# Shaping a minibinder for a conserved domain protein from Aquificota

The starting design is a 94-residue minibinder with no reliably predicted position on its target, a conserved domain protein from Aquificota. The target sequence may represent just one domain of that protein.

Target sequence: MEIKVKYRGKEQVLRFDKEKVTASDILKALGLSSEHAFVAKNGEIASEDEIISPEDSIKVVNAISGG

Starting binder: SELEFLRSLADQARKHLVEPENDTVKLSDVERFVRENPDAEKELSLFSGPNGRKIAQLWRELRQAAADGDLIRAVRYARKLYIEVKRAIKELEQ

Predicted starting complex, target first:
Amino acid sequence: MEIKVKYRGKEQVLRFDKEKVTASDILKALGLSSEHAFVAKNGEIASEDEIISPEDSIKVVNAISGG
Amino acid sequence: SELEFLRSLADQARKHLVEPENDTVKLSDVERFVRENPDAEKELSLFSGPNGRKIAQLWRELRQAAADGDLIRAVRYARKLYIEVKRAIKELEQ
């Protein structure tokens, strides 16, 4: 399964060898922690276990510790 | 109404947390979200049923995390808050 994601103004395609891909899988493929990042699925924040399909518009948002 | 308030709160959360500059949430984004909704806890406490209490609790935790300067906790509660607000909106629209 191939999922197109937008992150930091850049589109990329992620490949998964399984039928059920979750928001958590997207973050792991990008090397991001679910503690510091989340997936927006079709303009809405997705929970970690939310199922993602190839038709979904996927954006990843990261949090930066500030001070 | 409850629905109008929740839609407004969801729109504000989306603006600050789902569509942040450079796809990156900073503590100042969370602080702005909290500051721009000063009556949120009061409004949520006026709701009938459990959704108001649940969302108000998440709002209080978000505000405390932001006050503590704890970005990771703040984002965690903001995410939970957004999900619950959207769920409550769907319930009211049915």

Every structure and outcome here reflects a computed picture of the interface, and none comes from an experiment. Each trial edits the best binder so far, called the incumbent, and is compared with it. Residues belong to the binder unless identified as the target's.

## The binder's loop and fifth helix

What happens when the loop edits P20A and T24Q remove a rigid proline and lengthen a polar side chain? Predicted binding is far stronger, and this becomes the incumbent. The binder now has a defined position, with Gln24 hydrogen bonding to the backbone of target Ile64. Ala20 makes no lasting contact, though it may let the loop rearrange. Either edit, or both, could be responsible.

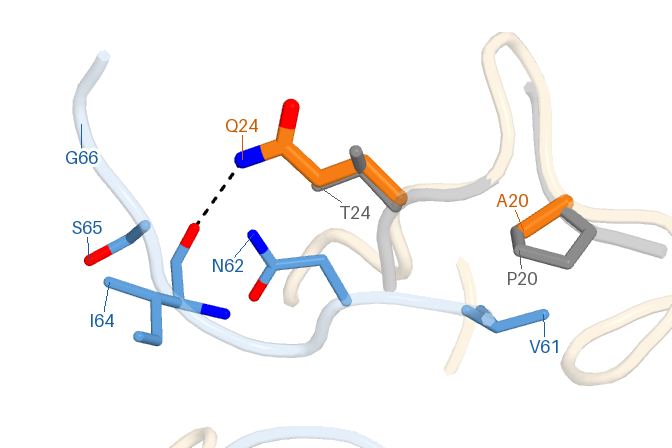
T24Q and P20A near target Asn62 and Ile64, with old side chains in gray, new ones in orange and target residues in blue. Only one of the repeated predictions is pictured each time, with dashes for its possible hydrogen bonds; the text counts only contacts that most of the models share.

How does I72S, a small polar residue in place of a bulky hydrophobic one, fare in helix 5? It scores above the incumbent and is kept. Ile72 rested against target His36, whereas Ser72 hydrogen bonds to the backbone of target Glu35. Elsewhere, Arg14 forms a salt bridge with target Glu44, and Arg79 leaves target Phe38 and pairs with target Glu48. A smaller side chain may let the helix settle differently.

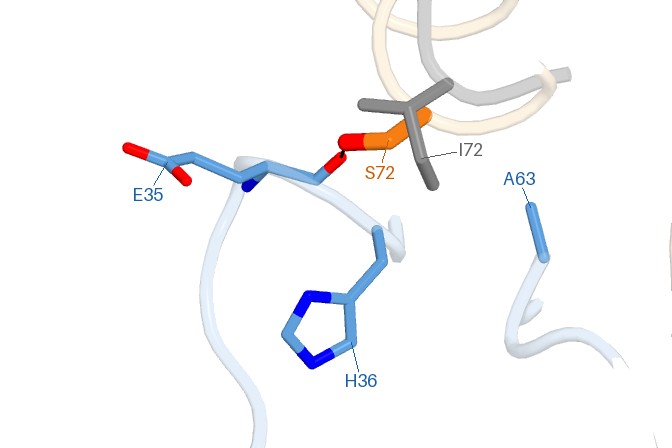
I72S beside target Glu35, His36 and Ala63.

What comes of combining D23L in the loop with L71F and Y82W in helix 5? Predicted affinity is far lower, so all are dropped. Asp23 had a salt bridge to target Lys59 and a hydrogen bond to the backbone of target Gly9, neither possible for a leucine side chain. Leu71 touched target Ala63, and Tyr82 lay against target Glu44 and Ile45. The variant cannot be placed reliably, and no single edit can be blamed.

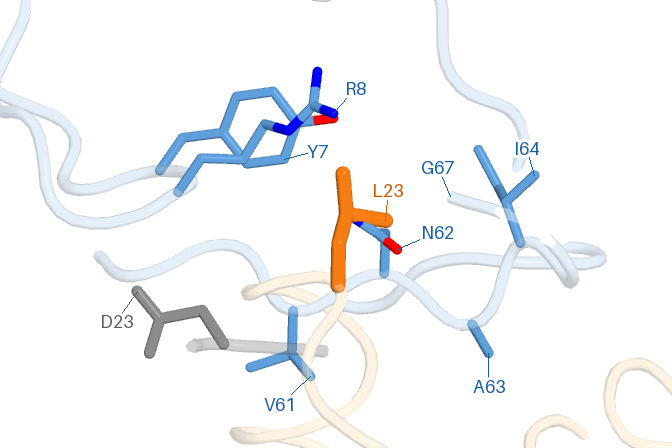
D23L, overlaid on the incumbent's pose, near target Tyr7, Arg8 and Asn62.

And Y82R alone, which puts a positive charge on helix 5? It scores far below the incumbent and is discarded. Tyr82 hydrogen bonds to target Glu44 while packing against it and target Ile45; with arginine, the binder's placement becomes uncertain. Opposite charge apparently cannot substitute for a flat ring tipped with a hydroxyl.

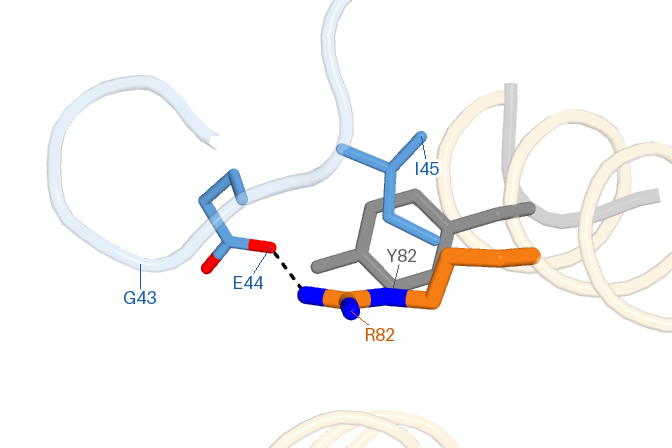
Y82R beside target Gly43, Glu44 and Ile45.

What if Q24L makes the loop more hydrophobic while Y82N puts a short amide on helix 5? The pair is expected to hurt and is not kept. Leu24 touches target Asn62 but cannot make glutamine's hydrogen bond to target Ile64. Asn82 still meets target Ile45 but no longer reaches target Glu44. Both positions give up polar contacts, so either could contribute.

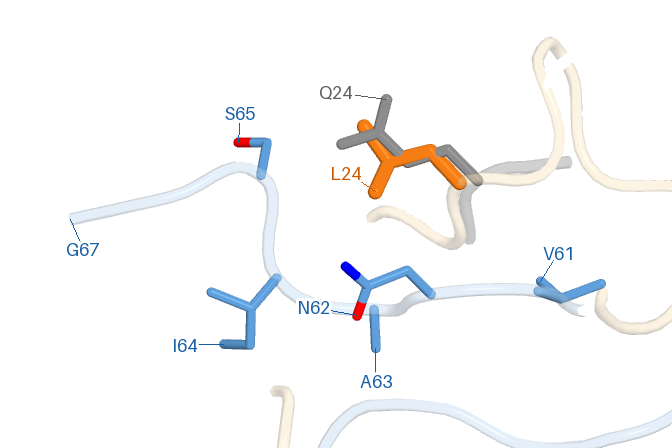
Q24L among target Asn62, Ala63 and Ile64.

How does helix 5 respond to the larger, aromatic side chain of V75F? Predicted affinity is about the same, and Val75 stays. Valine touches only target Ala63, while phenylalanine also reaches target His36, Ala37, Phe38 and Asn62. However, Ser72 trades its bond to target Glu35 for one to target His36, and Tyr82 stops packing against target Glu44. The gains and losses may cancel.

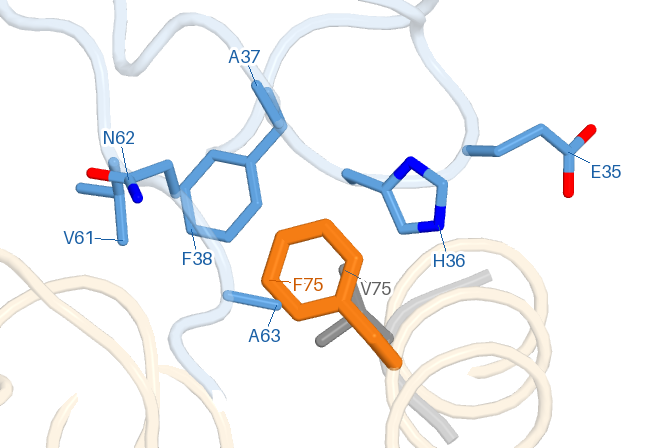
V75F with target His36, Ala37, Phe38, Asn62 and Ala63.

What does the loop edit Q24L do by itself? It is inferior by the score, so Gln24 remains. Again, the hydrogen bond to the backbone of target Ile64 gives way to packing against target Asn62, and Arg14, Val25 and Ser72 lose contacts too. This suggests that a hydrogen-bonding side chain at position 24 helps position the wider interface.

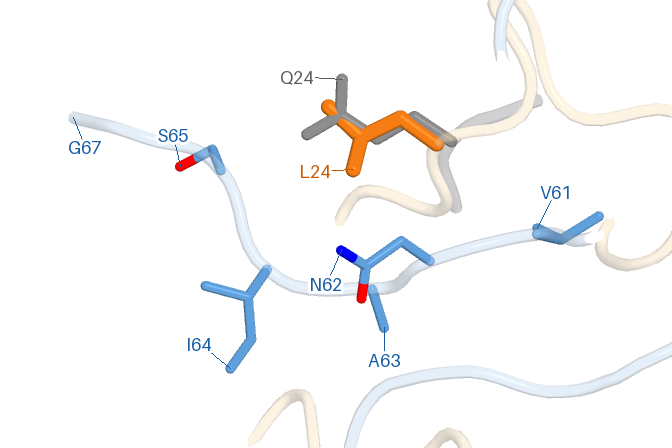
Q24L near target Val61, Asn62 and Ile64.

## Around the target's strands and their flanking loops

Where do L17V in helix 1 and R79N and Y82K in helix 5 lead? Predicted binding is far weaker, and the incumbent stands. Leu17 only grazed the target, but Arg79 hydrogen bonded to the backbone of target Ser34 and paired with target Glu48. Asparagine is short and neutral, and lysine lacks the ring of Tyr82. The variant has no dependable pose, so these remain possible causes.

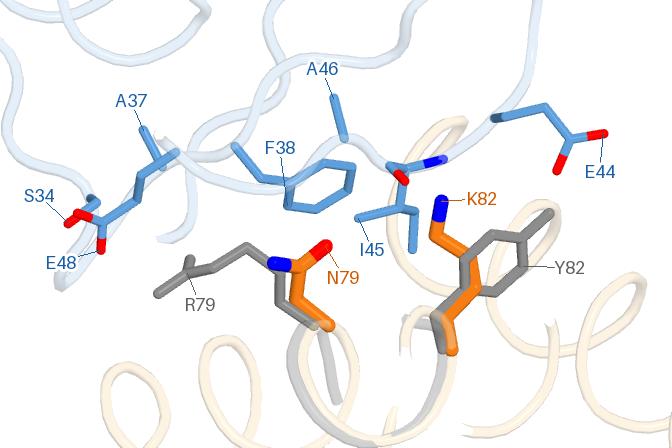
R79N and Y82K, overlaid on the incumbent's pose, near target Ser34, Glu44, Ile45 and Glu48.

What about N22G and Q24H in the loop, together with R76K in helix 5? The set is expected to help and is carried forward. His24 preserves the hydrogen bond to target Ile64 and also leans on target Asn62. Gly22 gives up a faint contact with target Arg8, and neither residue at position 76 touches the target steadily. Glycine's flexibility might ease the loop into place, but the credit cannot be divided.

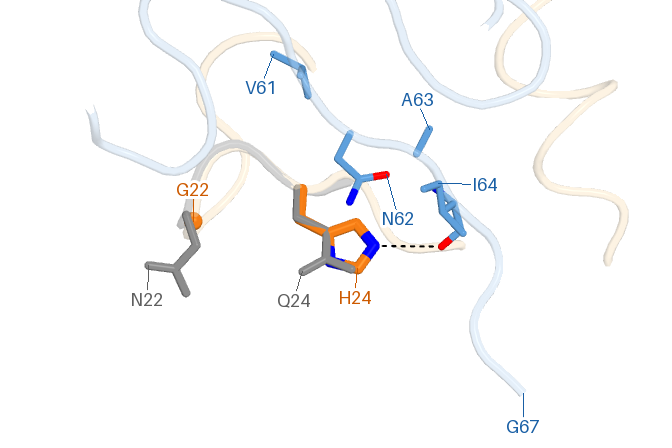
Q24H and N22G near target Asn62, Ala63 and Ile64.

How does the design fare with D23G in the loop and S72A and I83L in helix 5? It is far inferior by the score and is set aside. Gly23 keeps the backbone hydrogen bond with target Asn62 but loses the salt bridge to target Lys59, and neighboring His24 loses its bond to target Ile64. Ala72 only brushes target Glu35 and His36, while Leu83 retains target Ser47 but not Ala46. The missing charge is a plausible cause, though it is not isolated.

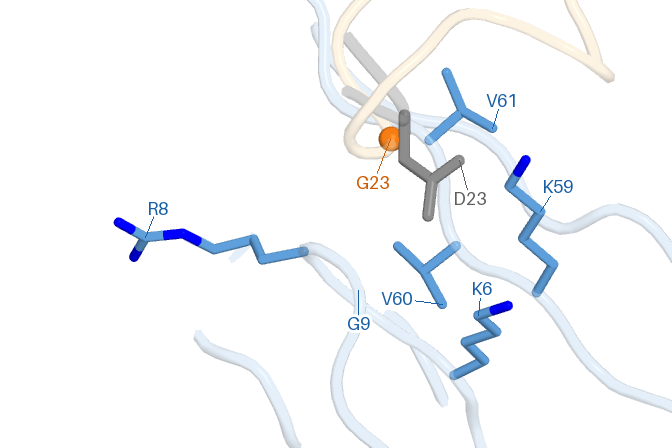
D23G near target Arg8, Gly9 and Lys59.

What follows from L17F in helix 1, with L71V and S72A in helix 5? Predicted affinity is higher, giving a new incumbent. Position 17 switches from target Ile45 to target Phe38, bringing aromatic side chains together. Val71 nearly loses touch with target Ala63, and Ala72 exchanges serine's hydrogen bond for packing against target His36. Val18 and Val75 also meet target Phe38, and Lys76 pairs with target Glu35. Better burial of that exposed ring may explain the combined gain.

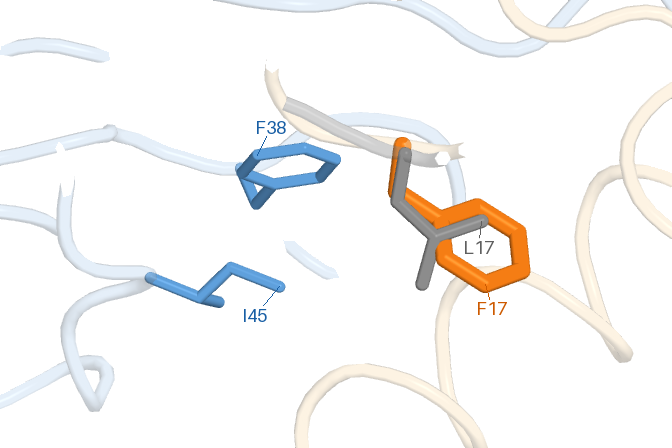
L17F beside target Phe38 and Ile45.

What is the effect of Y82V, a small branched residue on helix 5? It is expected to hurt greatly, so tyrosine stays. Val82 still touches target Ile45 but loses both the packing and the hydrogen bond with target Glu44. Hydrophobic contact alone seems insufficient here, without tyrosine's reach and hydroxyl.

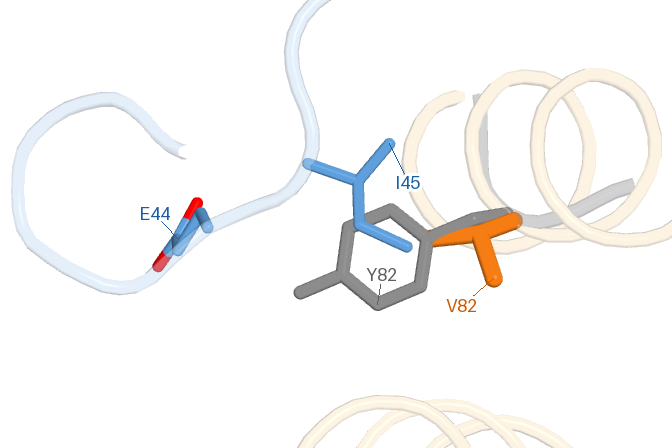
Y82V beside target Glu44 and Ile45.

How do the conservative helix 5 edits V71I and R79K compare with the incumbent? Together they score below it and are dropped. Ile71 sits more firmly against target Ala63. Lys79 keeps the salt bridge to target Glu48 and reaches target Ser34 and Phe38, but leaves target Ile45. Meanwhile, Val18 and Val75 lose target Phe38, and Val75 also loses target Ala63. Even similar side chains may disturb their neighbors' fit.

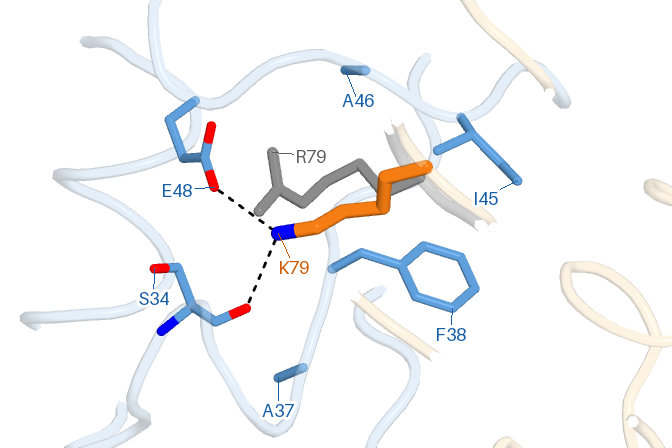
R79K among target Ser34, Phe38, Ile45 and Glu48.

What happens when H24Q returns glutamine to the loop? Predicted binding is stronger, and the edit is adopted. In the incumbent, His24 merely rests against target Ile64. Gln24 keeps that contact, reaches target Arg8 and hydrogen bonds to target Asn62, probably helped by its flexible amide. Histidine arrived in a favorable group of edits, which did not make it the preferred residue here.

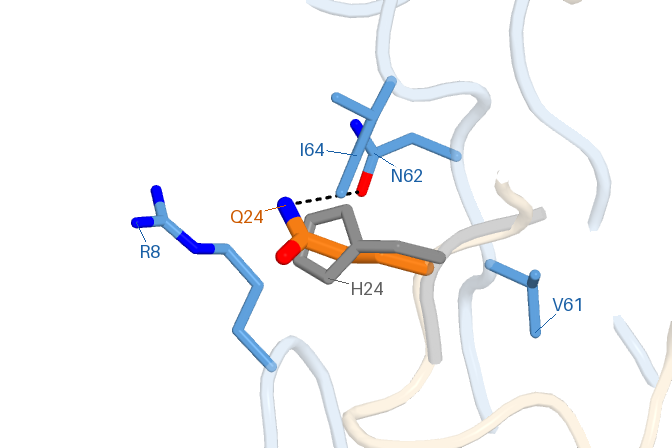
H24Q with target Arg8, Asn62 and Ile64.

## Along the binder's helices

What do V18Q in helix 1 and Y82L in helix 5 do together? Predicted affinity is lower, and neither is kept. Gln18 retains valine's packing against target Phe38 and Ala40 and bonds to the backbone of target Gly43, but loses target Ile45. Leu82 touches target Ile45 without engaging target Glu44. The new hydrogen bond apparently does not repay these losses.

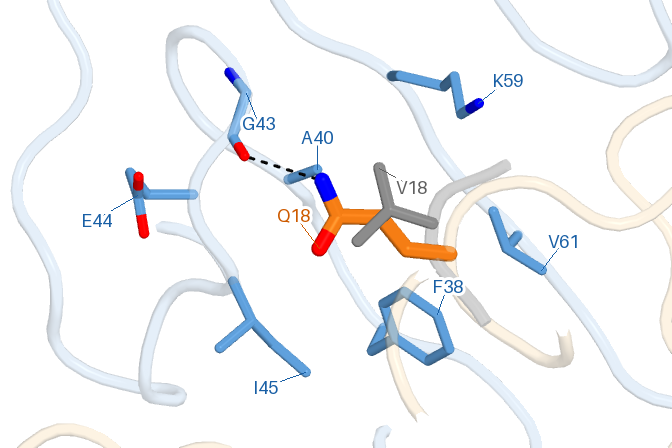
V18Q among target Phe38, Ala40, Gly43 and Ile45.

And if E19D shortens an acidic side chain in helix 1 while I83F adds a ring to helix 5? The variant scores far below the incumbent and is discarded. Glu19 formed a salt bridge with target Lys59, which Asp19 scarcely reaches. Phe83 extends its position's contact from target Ser47 to target Ile45 and Ala46. The lost bridge, the added bulk or both could be at fault.

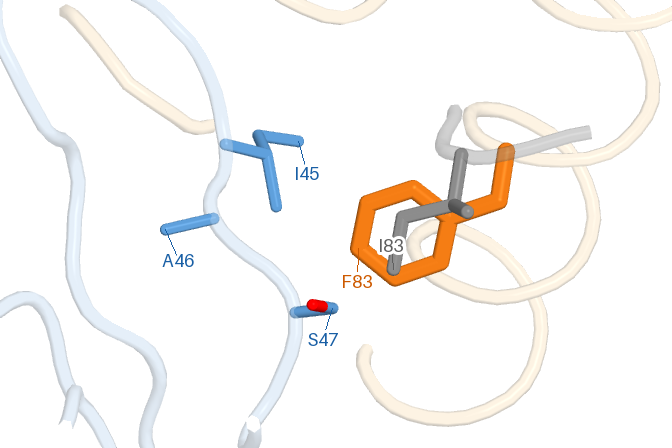
I83F beside target Ile45, Ala46 and Ser47.

How do V18P in helix 1 and A72N in helix 5 play out? Predicted binding is much weaker, so the incumbent stays. Pro18 keeps its contact with target Ile45 and its backbone bond to target Lys59, but loses target Phe38 and Ala40. Asn72 meets target His36 as alanine did. Asp23 and Gln24 also lose hydrogen bonds, perhaps because proline distorts the helix leading into their loop.

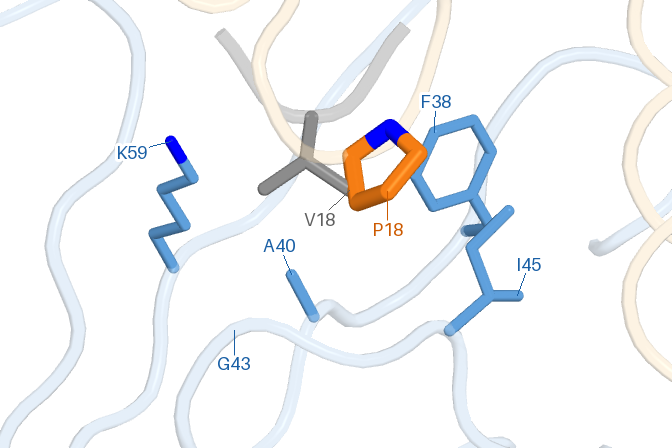
V18P near target Phe38, Ala40, Ile45 and Lys59.

What does G52M, which adds a long hydrophobic side chain to helix 4, change? It scores about level with the incumbent and is not adopted. Neither glycine nor methionine makes a persistent target contact here, consistent with a position outside the interface.

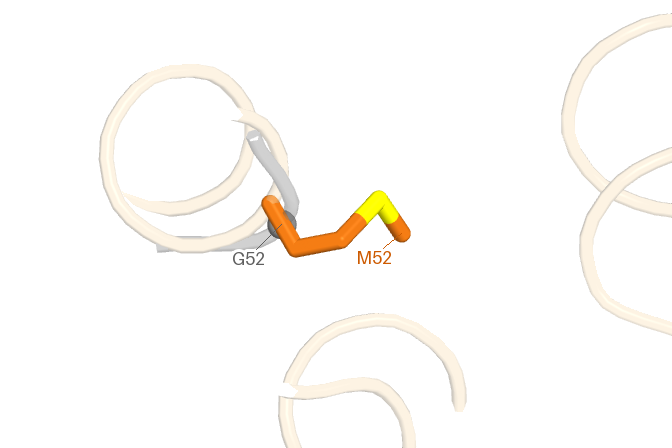
G52M, with no target residue close enough to be drawn.

## The interface as a whole

The best design overall is the incumbent produced by H24Q. It carries L17F, P20A, N22G, T24Q, L71V, I72A and R76K, has a confidently modelled interface, and is far superior to the start by the score.

Final binder: SELEFLRSLADQARKHFVEAEGDQVKLSDVERFVRENPDAEKELSLFSGPNGRKIAQLWRELRQAAADGDVARAVKYARKLYIEVKRAIKELEQ

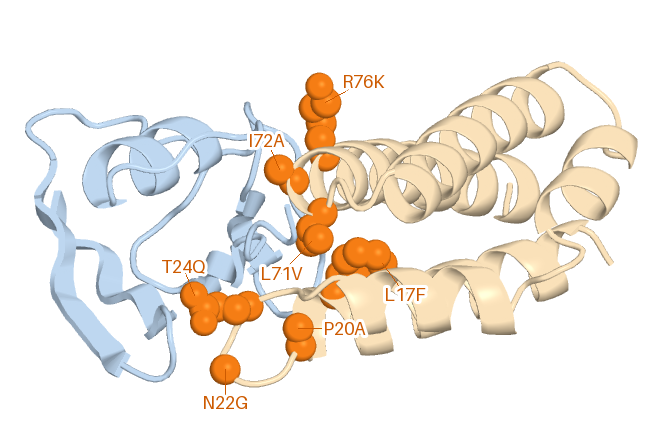
The final complex, with the target in pale blue, the binder in pale orange and side chains that differ from the start as orange spheres.

The predictions favor a binder that covers target Phe38, Ala40, Ile45 and Ala63 with hydrophobic side chains, here Phe17, Val18, Val71 and Val75, and places a small residue at position 72 beside target His36. In the loop, they favor backbone pairing of Asp23 and Val25 with the target's Asn62 to Ile64 stretch, supported by a hydrogen-bonding glutamine at position 24.

Around this patch, the favored design matches charges: Glu19 and Asp23 meet target Lys59, Arg14 and Lys86 meet target Glu44, and Lys76 meets target Glu35. Arg79 lies against target Ile45, and Ile83 against target Ser47. The clearest preference is for tyrosine at position 82, spanning target Glu44 and Ile45, since every variant that replaces it scores lower.

The predictions argue against replacing that tyrosine or putting leucine at position 24. Less certainly, because the edits came in groups, they disfavor removing or shortening the acidic side chains facing target Lys59, replacing Arg79, and putting proline or glutamine at position 18. Extra contact from a larger side chain does not by itself bring stronger predicted binding.